Engineer: The target is a probable inosine/xanthosine triphosphatase from Thermoprotei.

Target sequence: MLVCTGTKNPSKIAGIKDAFLEFYDEVRILGVEPPSDLPPQPFGIEEIISGAKKRAFSAISTSDECEFGVGVEAGLFEVHGTFYDVQIAYVVNRKGEGWFGFSPSFAIPKLFSDGILSGKYRELEEVADSHFKTKEVGEKGGVIKVLSKGKVSREDLTYYAVISALIPFQNKELYL

Starting minibinder: SLRRRARYDEDGDNVTYPFSNDDPVADDIEELADFLADGGSINSPYARRIIARILKKLLRRLLQ

Folding the sequences together gives this model.
Amino acid sequence: MLVCTGTKNPSKIAGIKDAFLEFYDEVRILGVEPPSDLPPQPFGIEEIISGAKKRAFSAISTSDECEFGVGVEAGLFEVHGTFYDVQIAYVVNRKGEGWFGFSPSFAIPKLFSDGILSGKYRELEEVADSHFKTKEVGEKGGVIKVLSKGKVSREDLTYYAVISALIPFQNKELYL
Amino acid sequence: SLRRRARYDEDGDNVTYPFSNDDPVADDIEELADFLADGGSINSPYARRIIARILKKLLRRLLQ
């Protein structure tokens, strides 16, 4: 089966691969450039959801052979003055049936959210690279890998978001 | 490691990555090694999923 996704990020592709291989024995993943109109740092669940859908629909439109479109969007949401990072997946088939999946979320340091909100940094990965003096943290397991000291990675968050979005497709009689 | 899996379309604009549950165990070992070399933890859920795949494939070979 061909799974088309609106990302070229290796960590996201690894998570998507693992999630699909739980339910399908073989998968071909086509990674495409994401839509150009996405904000660099989504804020609030609605922006993250919108980005995930745009990535999924853009991807499935690349080829008639795409059996699924997958969009994975990371962003921040606020709970009582603390910002949390989450990945949200949207998985859609050619019938237009689509479902969201949410990763575990984690609180980010106030220093990091302040750096984004002030406009000093454009996105969470930029803040993390500056603070830890690293490069390309987003392609090397994400901010969560650094903050968890290697215990959890972006591949894990993407995996849980995508596998959660796949649950309704494994249980069509219950969800349709 | 994804570079070795890449399959380009006729125009070279798009790339696909083929994956199978029956892929050679060497692919899983490379994936784990790359993750650990990049500062990943052997105890992470991602590493544990790869290790589980490796163990399943090795056990299958030994029992045949």
């Amino acid at each position: 089966m061909l799974v088309c996704t609106g990302t070229k990020n290796p960590s996201k592709i690894a998570g998507i691969k693992d999630a699909f291989l739980e339910f399908y024995d073989e998968v071909r993943i086509l990674g495409v450039e994401p839509p150009s109109d996405l904000p660099p740092q989504p804020f609030g669940i609605e922006e993250i959801i919108s980005g995930a859908k745009k990535r999924a629909f853009s991807a499935i439109s690349t080829s008639d052979e795409c059996e699924f479109g997958v969009g994975v969007e990371a962003g921040l949401f606020e709970v009582h003055g603390t910002f949390y990072d989450v990945q949200i997946a949207y998985v859609v088939n050619r019938k237009g049936e689509g479902w969201f999946g949410f990763s575990p979320s984690f609180a980010i340091p106030k220093l990091f959210s302040d750096g984004i909100l002030s406009g000093k940094y454009r996105e969470l990965e930029e803040v993390a690279d500056s603070h830890f003096k690293t490069k390309e943290v987003g392609e090397k397991g994400g901010v969560i890998k650094v903050l968890s000291k290697g215990k959890v990675s972006r591949e894990d968050l993407t995996y849980y978001a995508v596998i959660s979005a796949l649950i309704p497709f494994q249980n069509k009689e219950l969800y349709l | 490691s994804l570079r070795r899996r890449a399959r380009y379309d006729e125009d070279g604009d798009n790339v696909t990555y083929p994956f199978s549950n029956d892929d050679p165990v060497a692919d899983d070992i490379e994936e784990l090694a790359d993750f650990l070399a990049d500062g990943g933890s052997i105890n992470s859920p991602y590493a544990r999923r790869i290790i589980a795949r490796i163990l399943k494939k090795l056990l299958r070979r030994l029992l045949q």

Analyst: All structures and binding effects here are predictions, and none of these binders has been made or measured.

Engineer: Trial 1 puts T16K and V25P into the starting binder, our reference. What happens?

Analyst: Predicted binding is weaker. Binder T16, on the strand, rests against target L30, while helical V25 has no steady partner. The variant cannot be placed reliably, so its contacts are unknown. Lysine may suit that leucine less well, or proline may disturb the helix.

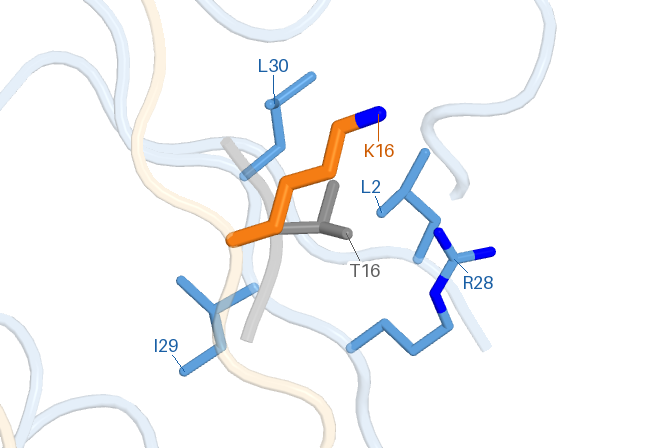
T16K near target R28, I29 and L30, with the old side chain gray, the new one orange and target residues blue. The close-ups each come from a single predicted structure, whose polar contacts are dashed; a bond that most other predictions lack is treated as absent in the text.

Engineer: What about D38Y and R49H in trial 2?

Analyst: They bring a large predicted loss. D38, in the binder's first helix, forms a salt bridge and a backbone hydrogen bond with target K145. R49, in its second helix, bridges to target D18 and D156 and lies against Y159. The new arrangement is uncertain, but neutral tyrosine and mostly neutral histidine probably give up those charge pairs.

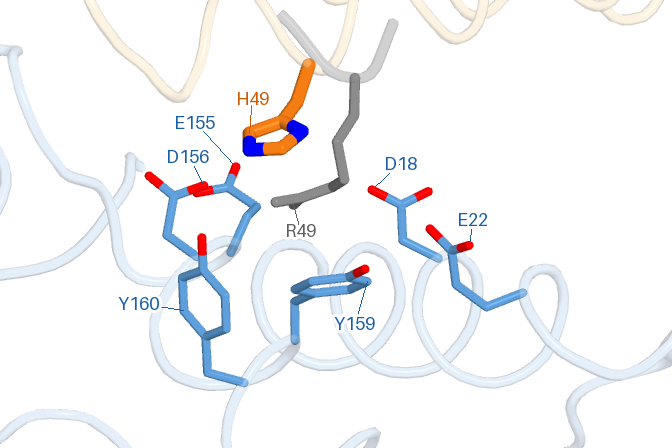
R49H overlaid on the reference pose, near target D18, D156 and Y159.

Engineer: Trial 3 pairs D38S with P45Y.

Analyst: Predicted binding is much weaker. Serine lacks the charge that pairs with target K145, and tyrosine puts a bulky ring where the binder's compact helical P45 meets target D156. Either could hurt, and no dependable model of the complex separates them.

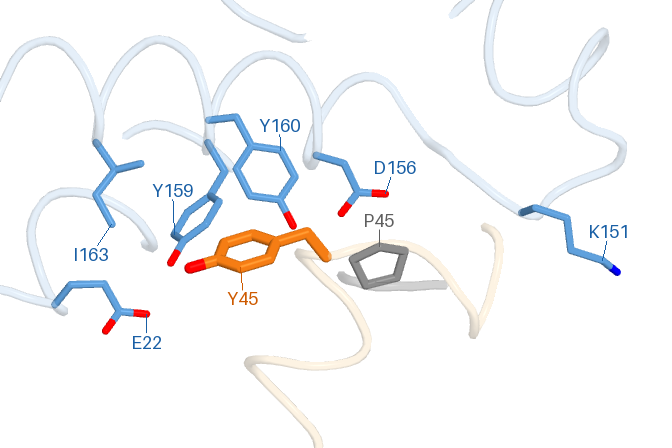
P45Y overlaid on the reference pose, near target K151, D156 and Y159.

Engineer: How does trial 4 fare, with P18F, S41E and R49Y?

Analyst: It gives a large predicted loss. Binder P18 only grazes target V27 and R28, but loop residue S41 sits against target G150 and K151, with a backbone hydrogen bond to G150. The new contacts are unresolved. Losing R49's salt bridges is a plausible cause, though the other mutations may contribute.

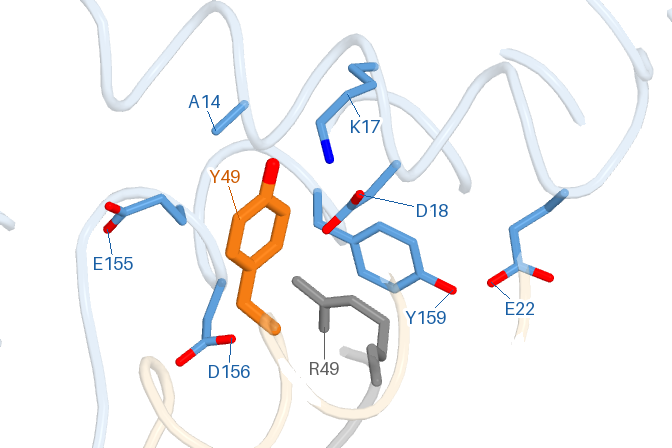
R49Y overlaid on the reference pose, near target D18, D156 and Y159.

Engineer: Trial 5 combines D38E, G40A and S41Y.

Analyst: Binding is predicted to be far weaker, with no clear placement on the target. Glutamate keeps the charge but reaches farther. Binder G40 lies at the fringe of target K145 and G150, and alanine there, beside a large tyrosine, may distort the loop. Keeping the acid is not enough in this combination.

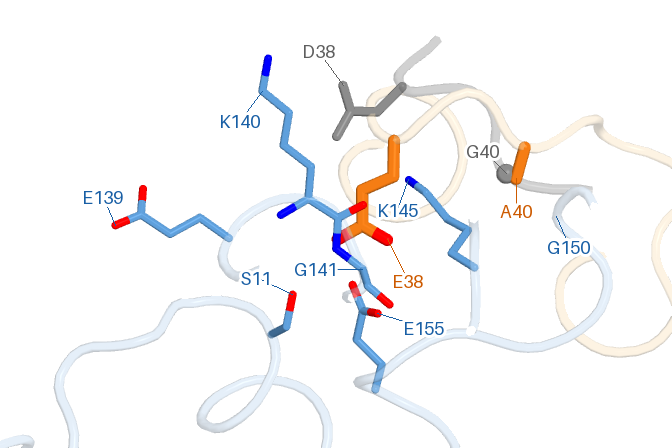
D38E and G40A overlaid on the reference pose, near target K140, K145 and G150.

Engineer: And D38Y with G40P in trial 6?

Analyst: The predicted loss is large. Tyrosine cannot form the salt bridge to target K145, and proline restricts a binder loop where glycine allows unusual backbone angles. Both explanations are inferences, since the variant's position is uncertain.

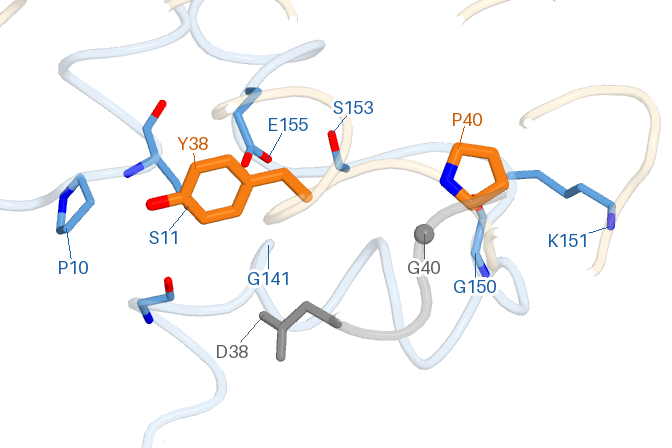
D38Y and G40P overlaid on the reference pose, near target G150, K151 and S153.

Engineer: Trial 7 has L2V, S20P and D38N.

Analyst: Predicted binding weakens sharply. Binder L2, in a loop, touches target P10 and I13, while S20 only brushes target L21, D25 and E26. No trustworthy contacts emerge for the replacements. Valine's shorter reach, proline's missing backbone NH in the strand, or asparagine's lack of charge beside target K145 could each matter.

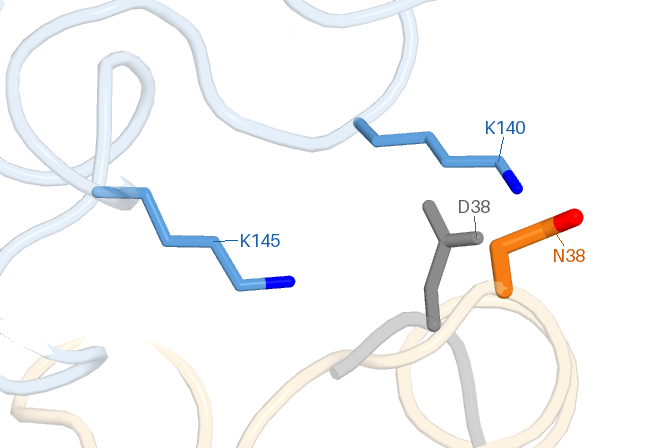
D38N beside target K140 and K145.

Engineer: What do D13H, F19K and P45M do in trial 8?

Analyst: They cause a large predicted loss and leave the complex ill defined. Binder F19 pairs its strand backbone with target V27 and lies against K17, V27 and I29. Lysine would put a positive charge beside K17 and those nonpolar side chains, a likely mismatch. Methionine also replaces the proline against target D156, whereas binder D13 hardly reaches target K8.

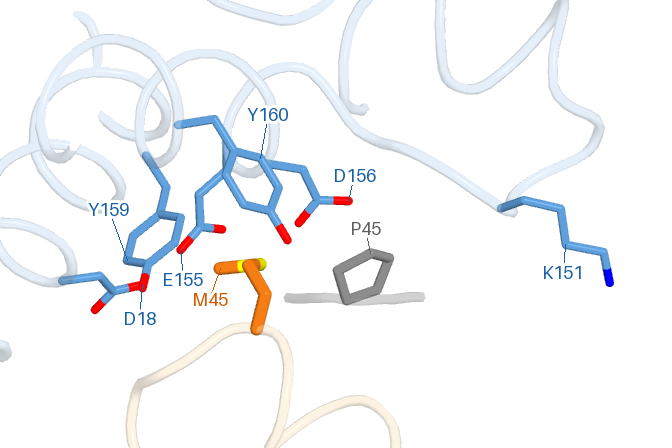
P45M near target K151, D156 and Y159.

Engineer: Trial 9 introduces N21W and F35S.

Analyst: Predicted binding is much weaker. Just beyond the binder's strand, N21 hydrogen bonds to target D25 and the backbone of L21. Tryptophan probably cannot reproduce that small amide's geometry, though its contacts are unknown. Serine also removes the binder ring that meets target S153.

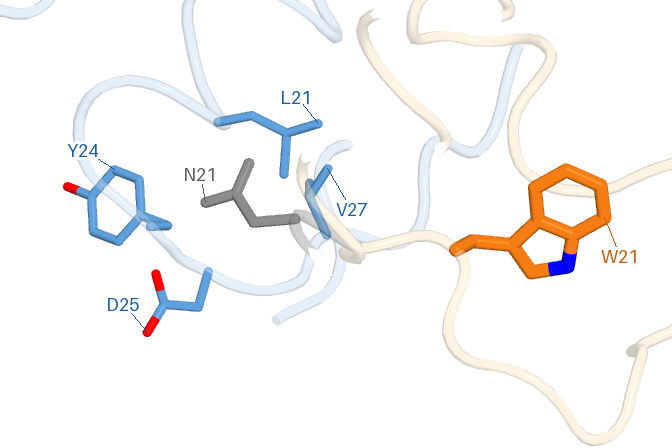
N21W overlaid on the reference pose, near target L21, Y24 and D25.

Engineer: What follows from D13L and F19M in trial 10?

Analyst: A predicted loss, with no reliable bound structure. Methionine is hydrophobic, but may cover target K17, V27 and I29 less well than a flat ring. Leucine in the binder loop near target K8 could also be responsible.

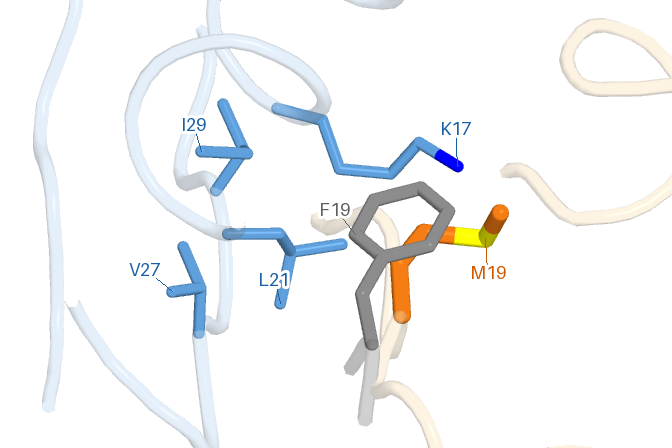
F19M among target K17, L21, V27 and I29.

Engineer: Trial 11 makes D11N, N21K and D22T.

Analyst: Predicted binding is far weaker. Binder loop residues D11 and D22 have no lasting target contacts, so suspicion falls on N21's hydrogen bonds. Lysine might seem suited to target D25, but cannot both donate and accept as an amide does. With the geometry unsettled and two acids also removed, that remains an inference.

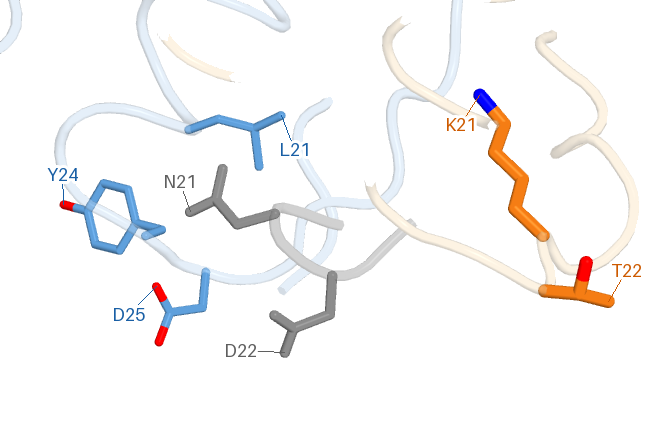
N21K and D22T overlaid on the reference pose, near target L21, Y24 and D25.

Engineer: How about P18E and Y46H in trial 12?

Analyst: They give a large predicted gain, and this design becomes the reference. Where proline only skimmed the target, binder E18 now rests against R28. Glutamate may suit that positive neighbor and the strand's shape better, although no salt bridge appears. Binder H46 keeps tyrosine's contact with target E155 and its backbone hydrogen bond to D156. Elsewhere, binder V15 gains packing against target K8 and G31, and binder L2 trades target P10 for A14. Neither mutation can take the credit alone.

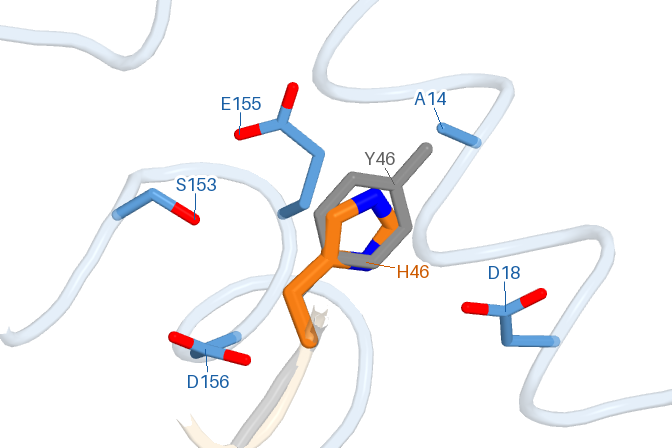
Y46H near target D18, E155 and D156.

Engineer: Trial 13 adds N14D and N21Y to that reference.

Analyst: The result is a large predicted loss, and the new contacts cannot be assigned. Aspartate puts a charge where binder loop residue N14 touches nonpolar target L30. Tyrosine, like tryptophan and lysine, probably fits poorly into N21's hydrogen bonds with target L21 and D25.

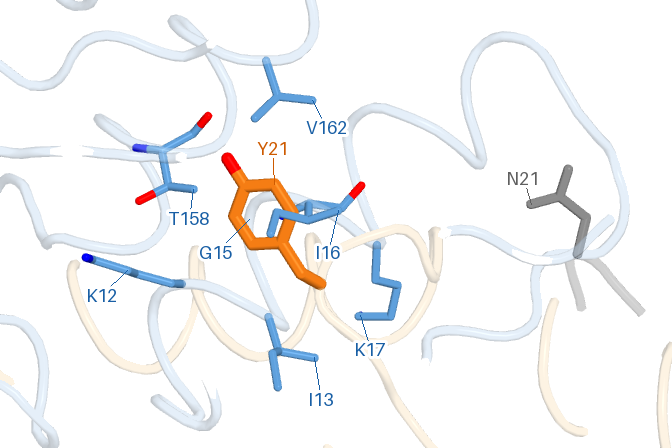
N21Y overlaid on the reference pose, with target I13, I16 and K17.

Engineer: And trial 14, with V15I and R49K?

Analyst: Predicted binding is weaker. Binder I15 keeps its contact with target K8 and its backbone bond to G31, but loses the packing against G31. K49 still bridges to target D156 and touches Y159, but now meets D18 without a salt bridge. Binder N21 also loses its packing against target D25. Arginine's broad charged group may span both acids better than lysine can, though V15I could share the blame.

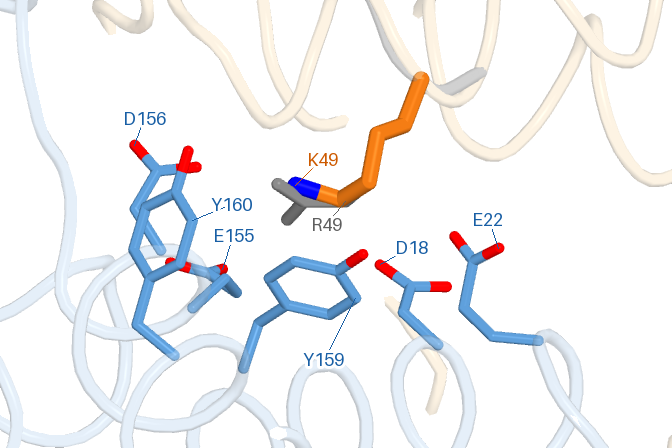
R49K near target D18, D156 and Y159.

Engineer: Trial 15 brings Y17G, H46F and R49L.

Analyst: The predicted loss is large, with no convincing placement. Binder Y17 lies against target I13 and pairs its backbone with I29, so glycine removes packing and may loosen the strand. Phenylalanine and leucine offer only nonpolar side chains to the acidic patch of target D18, E155 and D156, probably a poor match.

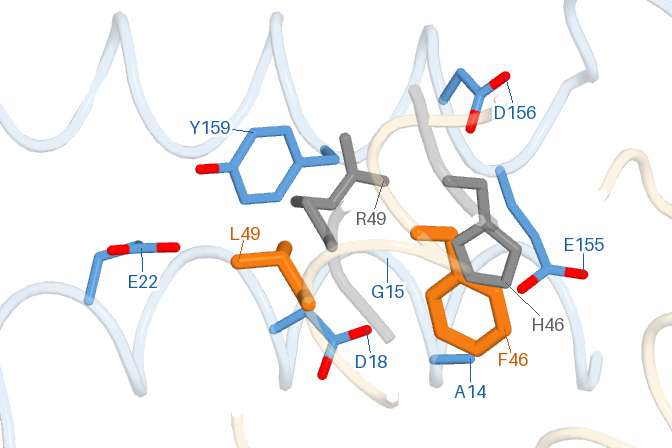
R49L and H46F near target D18, E155, D156 and Y159.

Engineer: What happens with T16F, S20R and N43D in trial 16?

Analyst: Predicted binding is stronger, and all three mutations enter the reference. Binder F16 lies against target R28, as T16 does in the preceding reference. R20 settles against target E26, which serine scarcely reached. Loop residue D43 forms a salt bridge with target K151, where asparagine had no steady partner, and binder N21 adds a hydrogen bond to target Y24's backbone. Better charge matching may explain the gain, but no mutation is isolated.

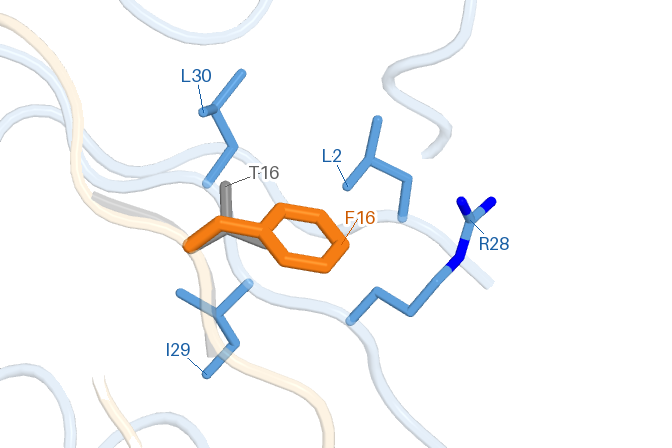
T16F near target R28, I29 and L30.

Engineer: Trial 17 applies L2M, N14L and F19Y.

Analyst: Predicted binding is much weaker. In the reference, binder L2 touches target I13 and A14, and N14 touches target L30 and V32. Tyrosine's hydroxyl may be unwelcome where F19 meets target V27 and I29, but the variant's contacts are unresolved, and the old ones don't explain so large a loss.

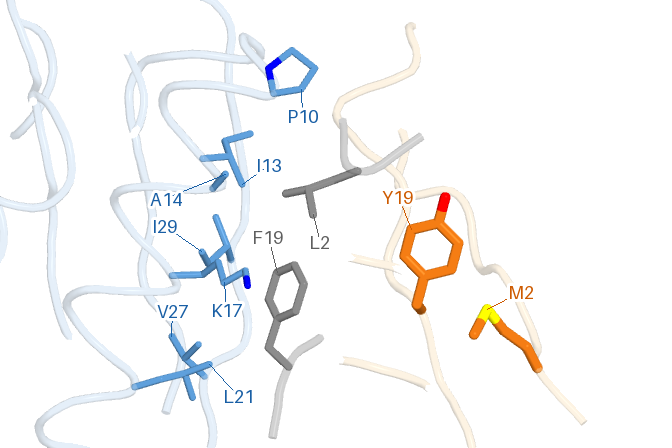
F19Y and L2M overlaid on the reference pose, near target I13, A14, V27 and I29.

Engineer: Which design comes out best overall?

Analyst: The one from trial 16, carrying T16F, P18E, S20R, N43D and Y46H, with a large predicted gain over the start.

Its sequence: SLRRRARYDEDGDNVFYEFRNDDPVADDIEELADFLADGGSIDSPHARRIIARILKKLLRRLLQ

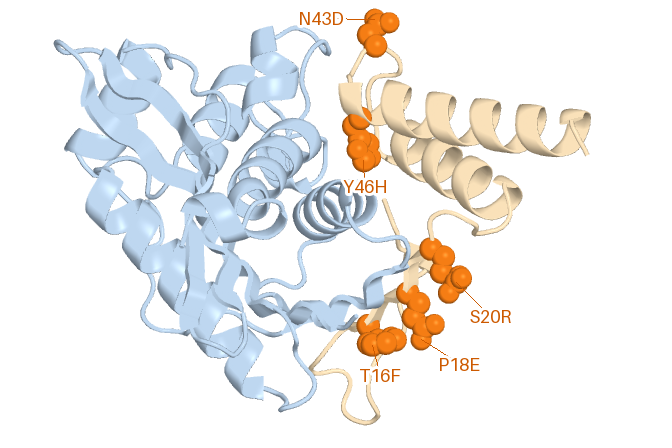
The whole final complex, with the target pale blue, the binder pale orange and side chains that differ from the start as orange spheres.

Engineer: What does this target want from a binder?

Analyst: The predictions favor a binder strand whose V15, Y17 and F19 pair backbones with target G31, I29 and V27. They favor phenylalanine at 19 for the nonpolar patch, and a small amide at 21 to hydrogen bond with target L21, Y24 and D25. Along that strand, an aromatic at 16 and an acid at 18 meet target R28, while arginine at 20 meets target E26.

Around the binder's helices, they favor matched charges: arginine at 49 between target D18 and D156, and aspartate at 43 for target K151. Compact P45 and polar H46 accompany them, with H46 hydrogen bonding to target D18 in the final model. Binder D38 seems worth keeping, since every variant replacing it shows a large predicted loss, although in the final model target K145 bonds to binder G39's backbone instead.

The predictions disfavor long or bulky residues at 21, replacing F19 or R49, adding glycine or proline to the strand, and crowding the loop at 40 and 41. Every trial combines mutations, so these preferences are best supported where several trials agree.